The target is a dinitrogenase iron-molybdenum cofactor biosynthesis domain-containing protein.

Target sequence: MKVCIPTEGEGGIDAPVGQHFGRVPTYTIVDLDTNEVEVTQNTSEHMGGVGLPPEFISKTGTHVMLCGGLGPKAVTMFEQFGIDVFVGAAGTVRDAIEAWQQGKLMEATDENACREHRHH

Starting minibinder sequence: EEEELERLYEEAEEEARREGYAVVRRRRGGRYRGLYITPRGEEHGPSRRLLRLLIRLARILSRRPRRSTLRVPRSFAEAAAQ

In silico complex, binder last:
Amino acid sequence: MKVCIPTEGEGGIDAPVGQHFGRVPTYTIVDLDTNEVEVTQNTSEHMGGVGLPPEFISKTGTHVMLCGGLGPKAVTMFEQFGIDVFVGAAGTVRDAIEAWQQGKLMEATDENACREHRHH
Amino acid sequence: EEEELERLYEEAEEEARREGYAVVRRRRGGRYRGLYITPRGEEHGPSRRLLRLLIRLARILSRRPRRSTLRVPRSFAEAAAQ
């Protein structure tokens, strides 16, 4: 089971969770079965590359994403790729996974989607 | 049926927690939409009872594939394949 977390800097298990899932330099992927940690560069069009962040993330074999928040269009795209998204992640990757495993993170839905839509 | 599915999810959650796994529920509108069972430290494989519950769940979900989740440690999937 692979979990993906958008990360600042060079990523890794102790890297800070990025606040915008698509505007981060890296994604950190943790395999919960093996405890292997993989870091990938964000080459999506939000970072000057090609492809949308949800499509890019789907190619990593990720089934779950933990992030600070996301907009309703992103929620819809992740659902289309069969990726479950949880919001409210903070601190490091390690902190986010622990919070998720404790049931402290809320699943992203159309109704609780990102403040960008609800505040603007 | 939806009520049978809800009962199976609930039983699987309870049994997995009793066996020391971390369990994350995916719920919408007061109903289960998924269950994640993850290792919490060393993995020791499922009991026979838990494995049987998960096989029943998987069989029902295979007939209703969309928007419902059952994700388990790799060792559970391997045990179910035998």

All structures and binding outcomes here are computed predictions; none has been measured.

Round 1 makes the binder replacements R27K, in the first strand, and Y36W, in the second, and the modelled interaction gets weaker. R27 only grazes target E107, whereas Y36 rests against target M1, V64, F86 and W100 and hydrogen-bonds to D84. The variant has no reliable bound pose, so its contacts cannot be read. The starting sequence remains the working design.

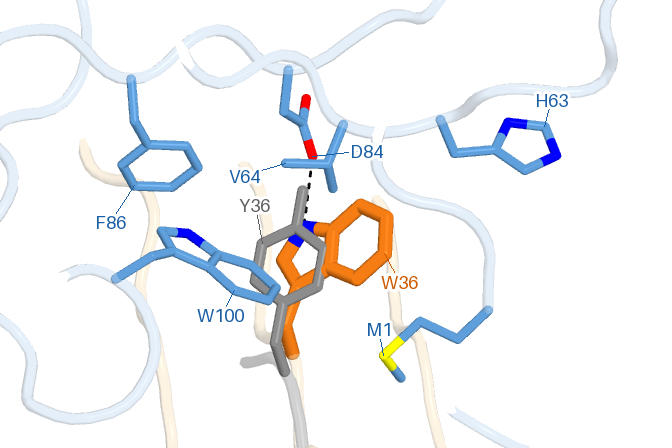
Y36W is shown with the old side chain gray, the new one orange, and target M1, H63, V64, D84, F86 and W100 blue. Dashes in these pictures mark polar contacts in a single prediction; the text goes by what most predictions agree on, which may be fewer bonds.

Round 2 combines the loop replacements T38S and P73E, which are expected to hurt badly. T38 touches target M1, L32 and W100 and hydrogen-bonds to Q101, while P73 brushes target D33. Serine lacks threonine's methyl group and may lose nonpolar contact, but the pose is uncertain and the pair does not isolate that effect. Neither is kept.

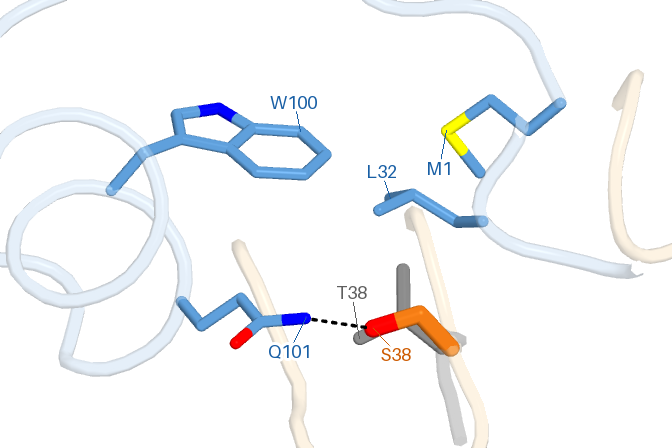
T38S is shown with target M1, L32, W100 and Q101.

Round 3 tries Y36W alone, and the modelled interface deteriorates. Again no dependable pose emerges. Tryptophan is thus unfavorable here even without R27K, perhaps because its larger ring does not settle into the space tyrosine fills. Y36 stays.

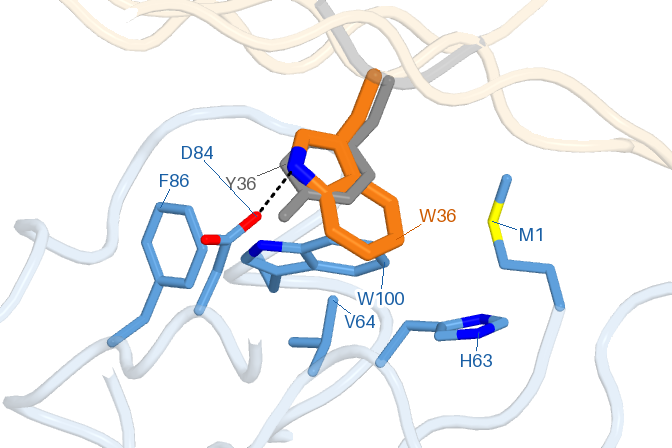
Y36W appears among target M1, H63, V64, D84, F86 and W100.

In round 4, P73E alone weakens the modelled interaction and is dropped. Glutamate removes proline's backbone restraint and may put a negative charge near target D33, though the pose is too uncertain to confirm either cause. The loss is smaller than in round 2, suggesting that T38S added harm there.

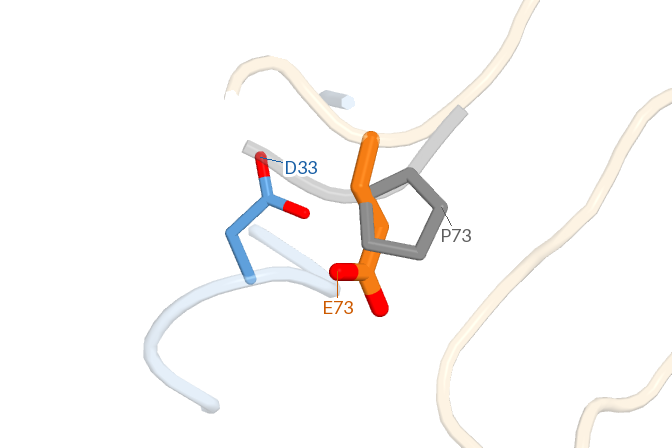
P73E is shown beside target D33.

Round 5 places R74K in the binder's third helix, and the modelled interaction is essentially unchanged. The hydrogen bond to target D33 comes from the binder's backbone, so it survives. Lysine also leans on D33, and binder E43 no longer sits close to that like charge, but no clear benefit follows. The working design keeps R74.

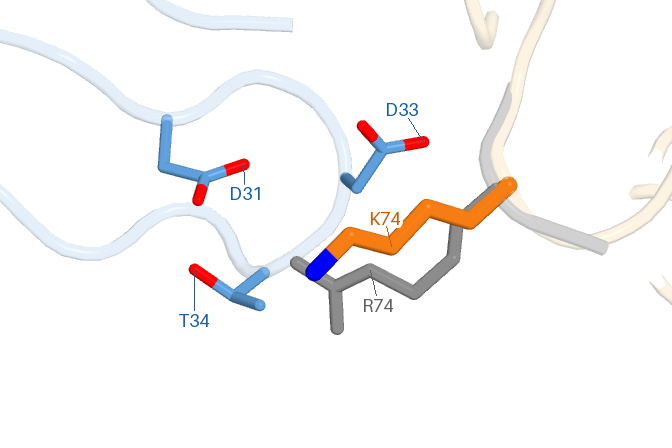
R74K is shown with target D31, D33 and T34.

Round 6 introduces A22P in the loop before the first strand, and the modelled interface improves. Both alanine and proline lie against target Q101. Elsewhere, binder P39 gains contact with target L32 and D33, while binder T38 leaves L32. Proline may stiffen the loop and favor this seating. A22P joins the working design.

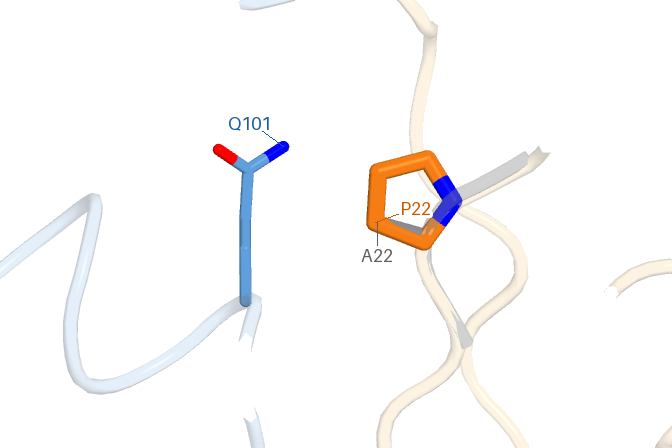
A22P is shown next to target Q101.

Round 7, V23Q in the first strand, is expected to hurt severely. V23 makes only glancing contact with target Q101, and the variant cannot be placed reliably. Valine's branched side chain favors strands, so its role may be to support the neighboring binding residues. V23 is retained.

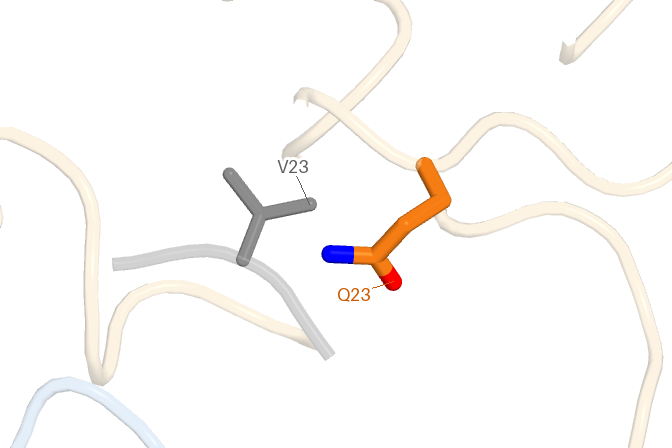
V23Q is overlaid on the earlier design's pose, with no target residue near enough to draw.

With the loop replacement P22T in round 8, the modelled interaction gets much weaker. Threonine still meets target Q101, but binder V24 loses target F86, binder P39 loses target D33, and binder T38 returns to target L32. This suggests that proline matters through backbone shape more than through its own contact. P22 stays.

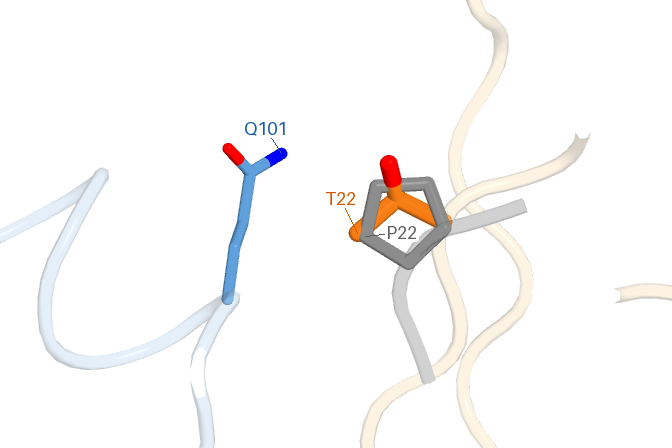
P22T appears with target Q101.

Round 9 pairs R27K in the first strand with S68H in a loop, and the modelled interaction gets stronger. Position 27 still only skims target E107, and neither residue at 68 holds a steady contact. The gains lie elsewhere: binder Y36 hydrogen-bonds to the backbone of target H63, and binder R67 meets target G82 and forms a salt bridge with D84. The effect appears indirect and cannot be assigned to either replacement. Both are carried forward.

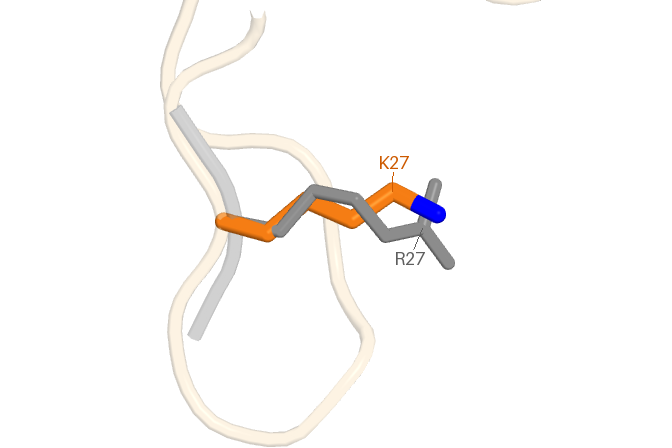
R27K is shown with no target residue within drawing range.

In round 10, I37F in the second strand makes the modelled interface deteriorate sharply. Either side chain scarcely reaches target M1, but binder R67 loses its salt bridge to target D84, and binder T38 regains target L32. The bulkier ring may disturb the binder's own packing. I37 remains.

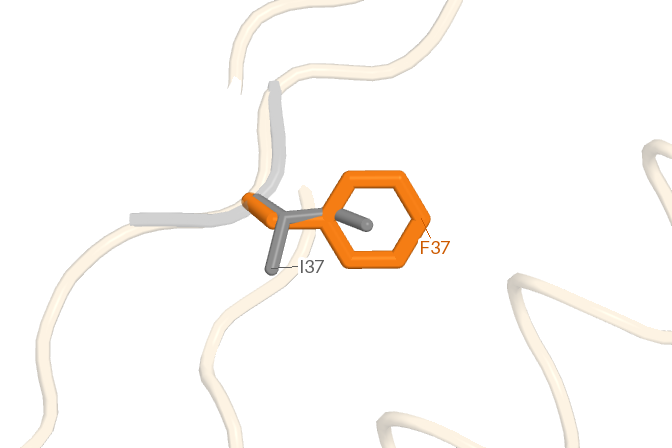
I37F is shown without target residues, none being close enough.

Round 11 tests P22Q in the loop, a replacement expected to hurt. Proline's firm contact with target Q101 becomes a faint one with Q101 and Q102. Binder Y36 also loses its bond to the target H63 backbone, and binder T38 loses target M1. A looser loop would again fit these wider changes. The working design keeps proline.

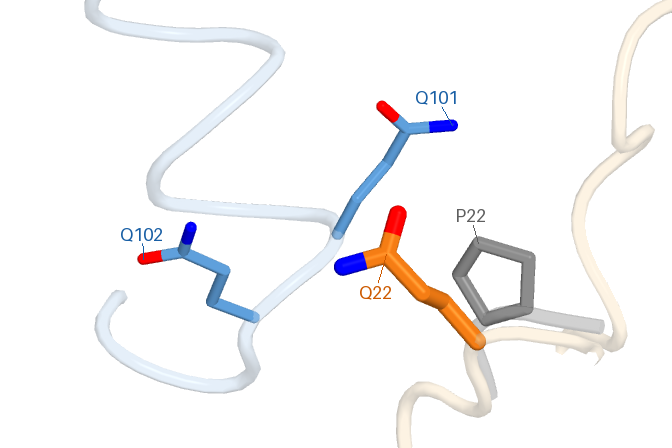
P22Q is shown near target Q101 and Q102.

Round 12 applies Y36W to the current working design, and the modelled interface improves. Tryptophan keeps the contacts with target M1, V64, D84 and W100 and still hydrogen-bonds to D84, as its ring NH allows. It gives up target F86 and trades the H63 backbone bond for packing against that residue. Since the same replacement was unfavorable in round 3, some combination of A22P, R27K and S68H presumably lets the larger ring fit. W36 is adopted.

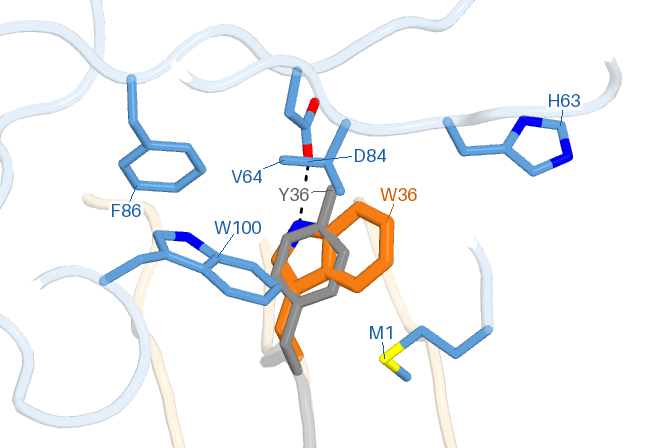
Y36W is drawn with target M1, H63, V64, D84, F86 and W100.

Round 13 makes the loop replacements P39S and R67E, and the modelled interaction gets far weaker. Serine exchanges proline's packing against target L32 and D33 for a hydrogen bond to the L32 backbone. Glutamate loses arginine's contact with target G82 and its salt bridges to E79 and D84, acids that probably repel it. Among other shifts, binder R26 stops resting on target D84 and E107. Charge reversal is a plausible cause, but it is not isolated. Both are discarded.

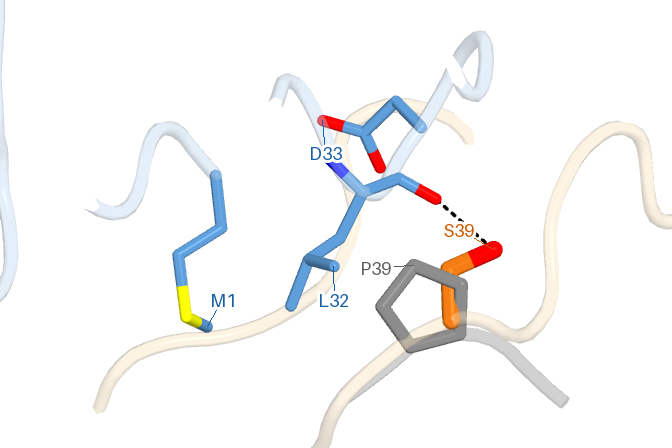
P39S is shown with target M1, L32 and D33.

Round 14 brings V23L to the first strand, and the modelled interface deteriorates greatly. No trustworthy pose remains, and valine's marginal contact with target Q101 does not explain the loss. Nonpolar leucine fares poorly just as polar glutamine does, which points to valine's compact, strand-favoring shape. V23 stays.

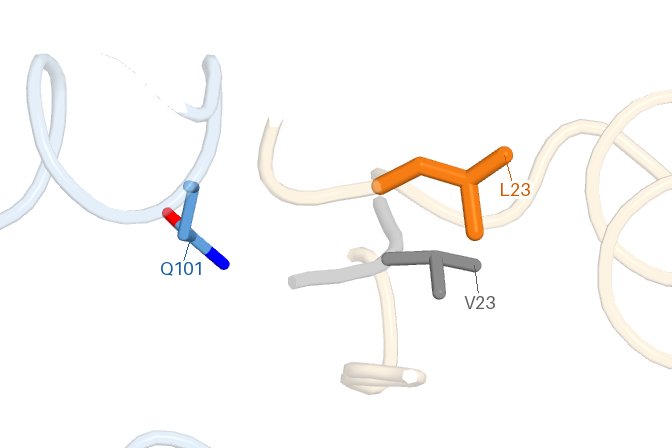
V23L is overlaid on the earlier design's pose beside target Q101.

In round 15, W36M in the second strand is expected to hurt substantially. Methionine touches target D84, F86 and W100, but loses M1, H63, V64 and the hydrogen bond to D84. Binder R71 also shifts its bonding from target H63 to G82 and D84. A flexible side chain with no hydrogen-bond donor seems a poor substitute for the broad ring, and W36 is kept.

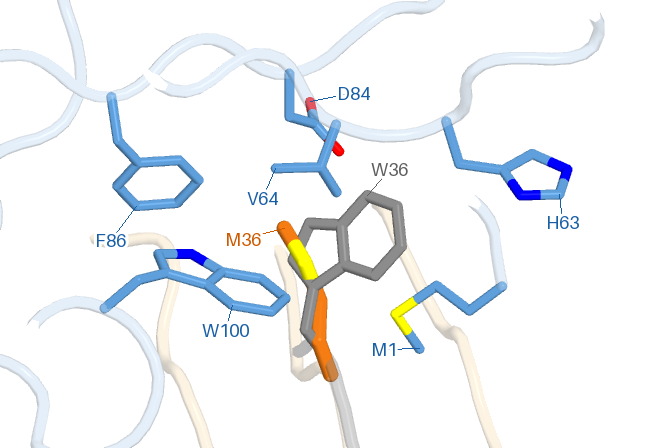
W36M is shown among target M1, H63, V64, D84, F86 and W100.

Round 16 puts R67P in a loop, and the modelled interaction becomes much weaker. Proline has no lasting target contact, so the salt bridges to target E79 and D84 and the contact with G82 disappear. Losing the positive side chain may be enough, although proline could also distort the loop. R67 is retained.

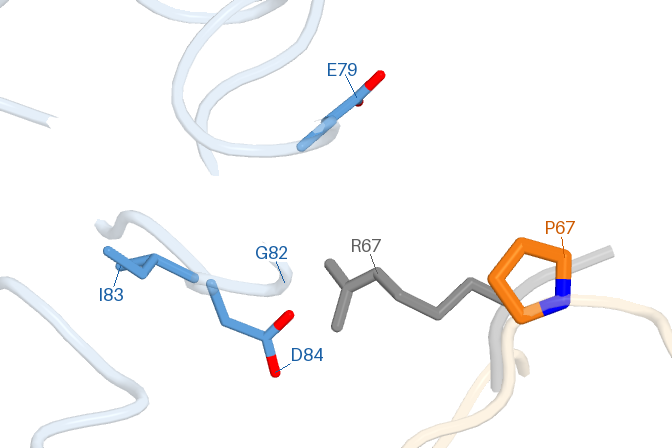
R67P is shown with target E79, G82, I83 and D84.

The best design overall is the working design from round 12, carrying A22P, R27K, Y36W and S68H. Its interface is confidently predicted, and its modelled interaction is far stronger than that of the start.

Final sequence: EEEELERLYEEAEEEARREGYPVVRRKRGGRYRGLWITPRGEEHGPSRRLLRLLIRLARILSRRPRRHTLRVPRSFAEAAAQ

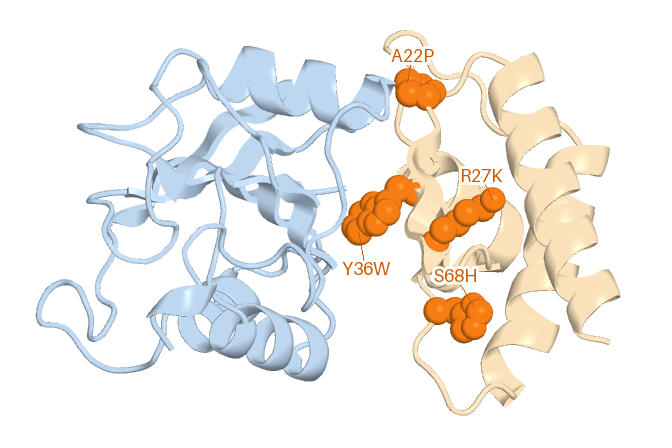
The final complex is shown with the target pale blue, the binder pale orange and the side chains that differ from the start as orange spheres.

The predictions favor a binder that covers the target's nonpolar patch at M1, V64, F86 and W100 and meets the nearby acids with positive charge. Binder position 36 wants an aromatic side chain that can hydrogen-bond to target D84: tyrosine in the starting context, tryptophan in the later one. Beside it, binder V24 supplies nonpolar contact with target F86 and W100, and binder T38 combines packing with a hydrogen bond to target Q101.

Around that patch, binder R67 pairs with target E79 and D84, binder R26 with target D84 and E107, and binder R28 with target E107. Binder T69 and R71 hydrogen-bond to target D84 and H63 respectively, and binder P39 lies against target L32 and D33. The roles of binder V24, R26, R28, T69 and R71 rest on modelled contacts alone, as none is varied.

Supporting positions in the binder also matter: the predictions prefer proline at 22, valine at 23, isoleucine at 37 and proline at 73, while 74 accepts arginine or lysine. They disfavor removing the arginine at 67, giving up the ring at 36, enlarging 23 or 37, and placing an acid at 73, near target D33.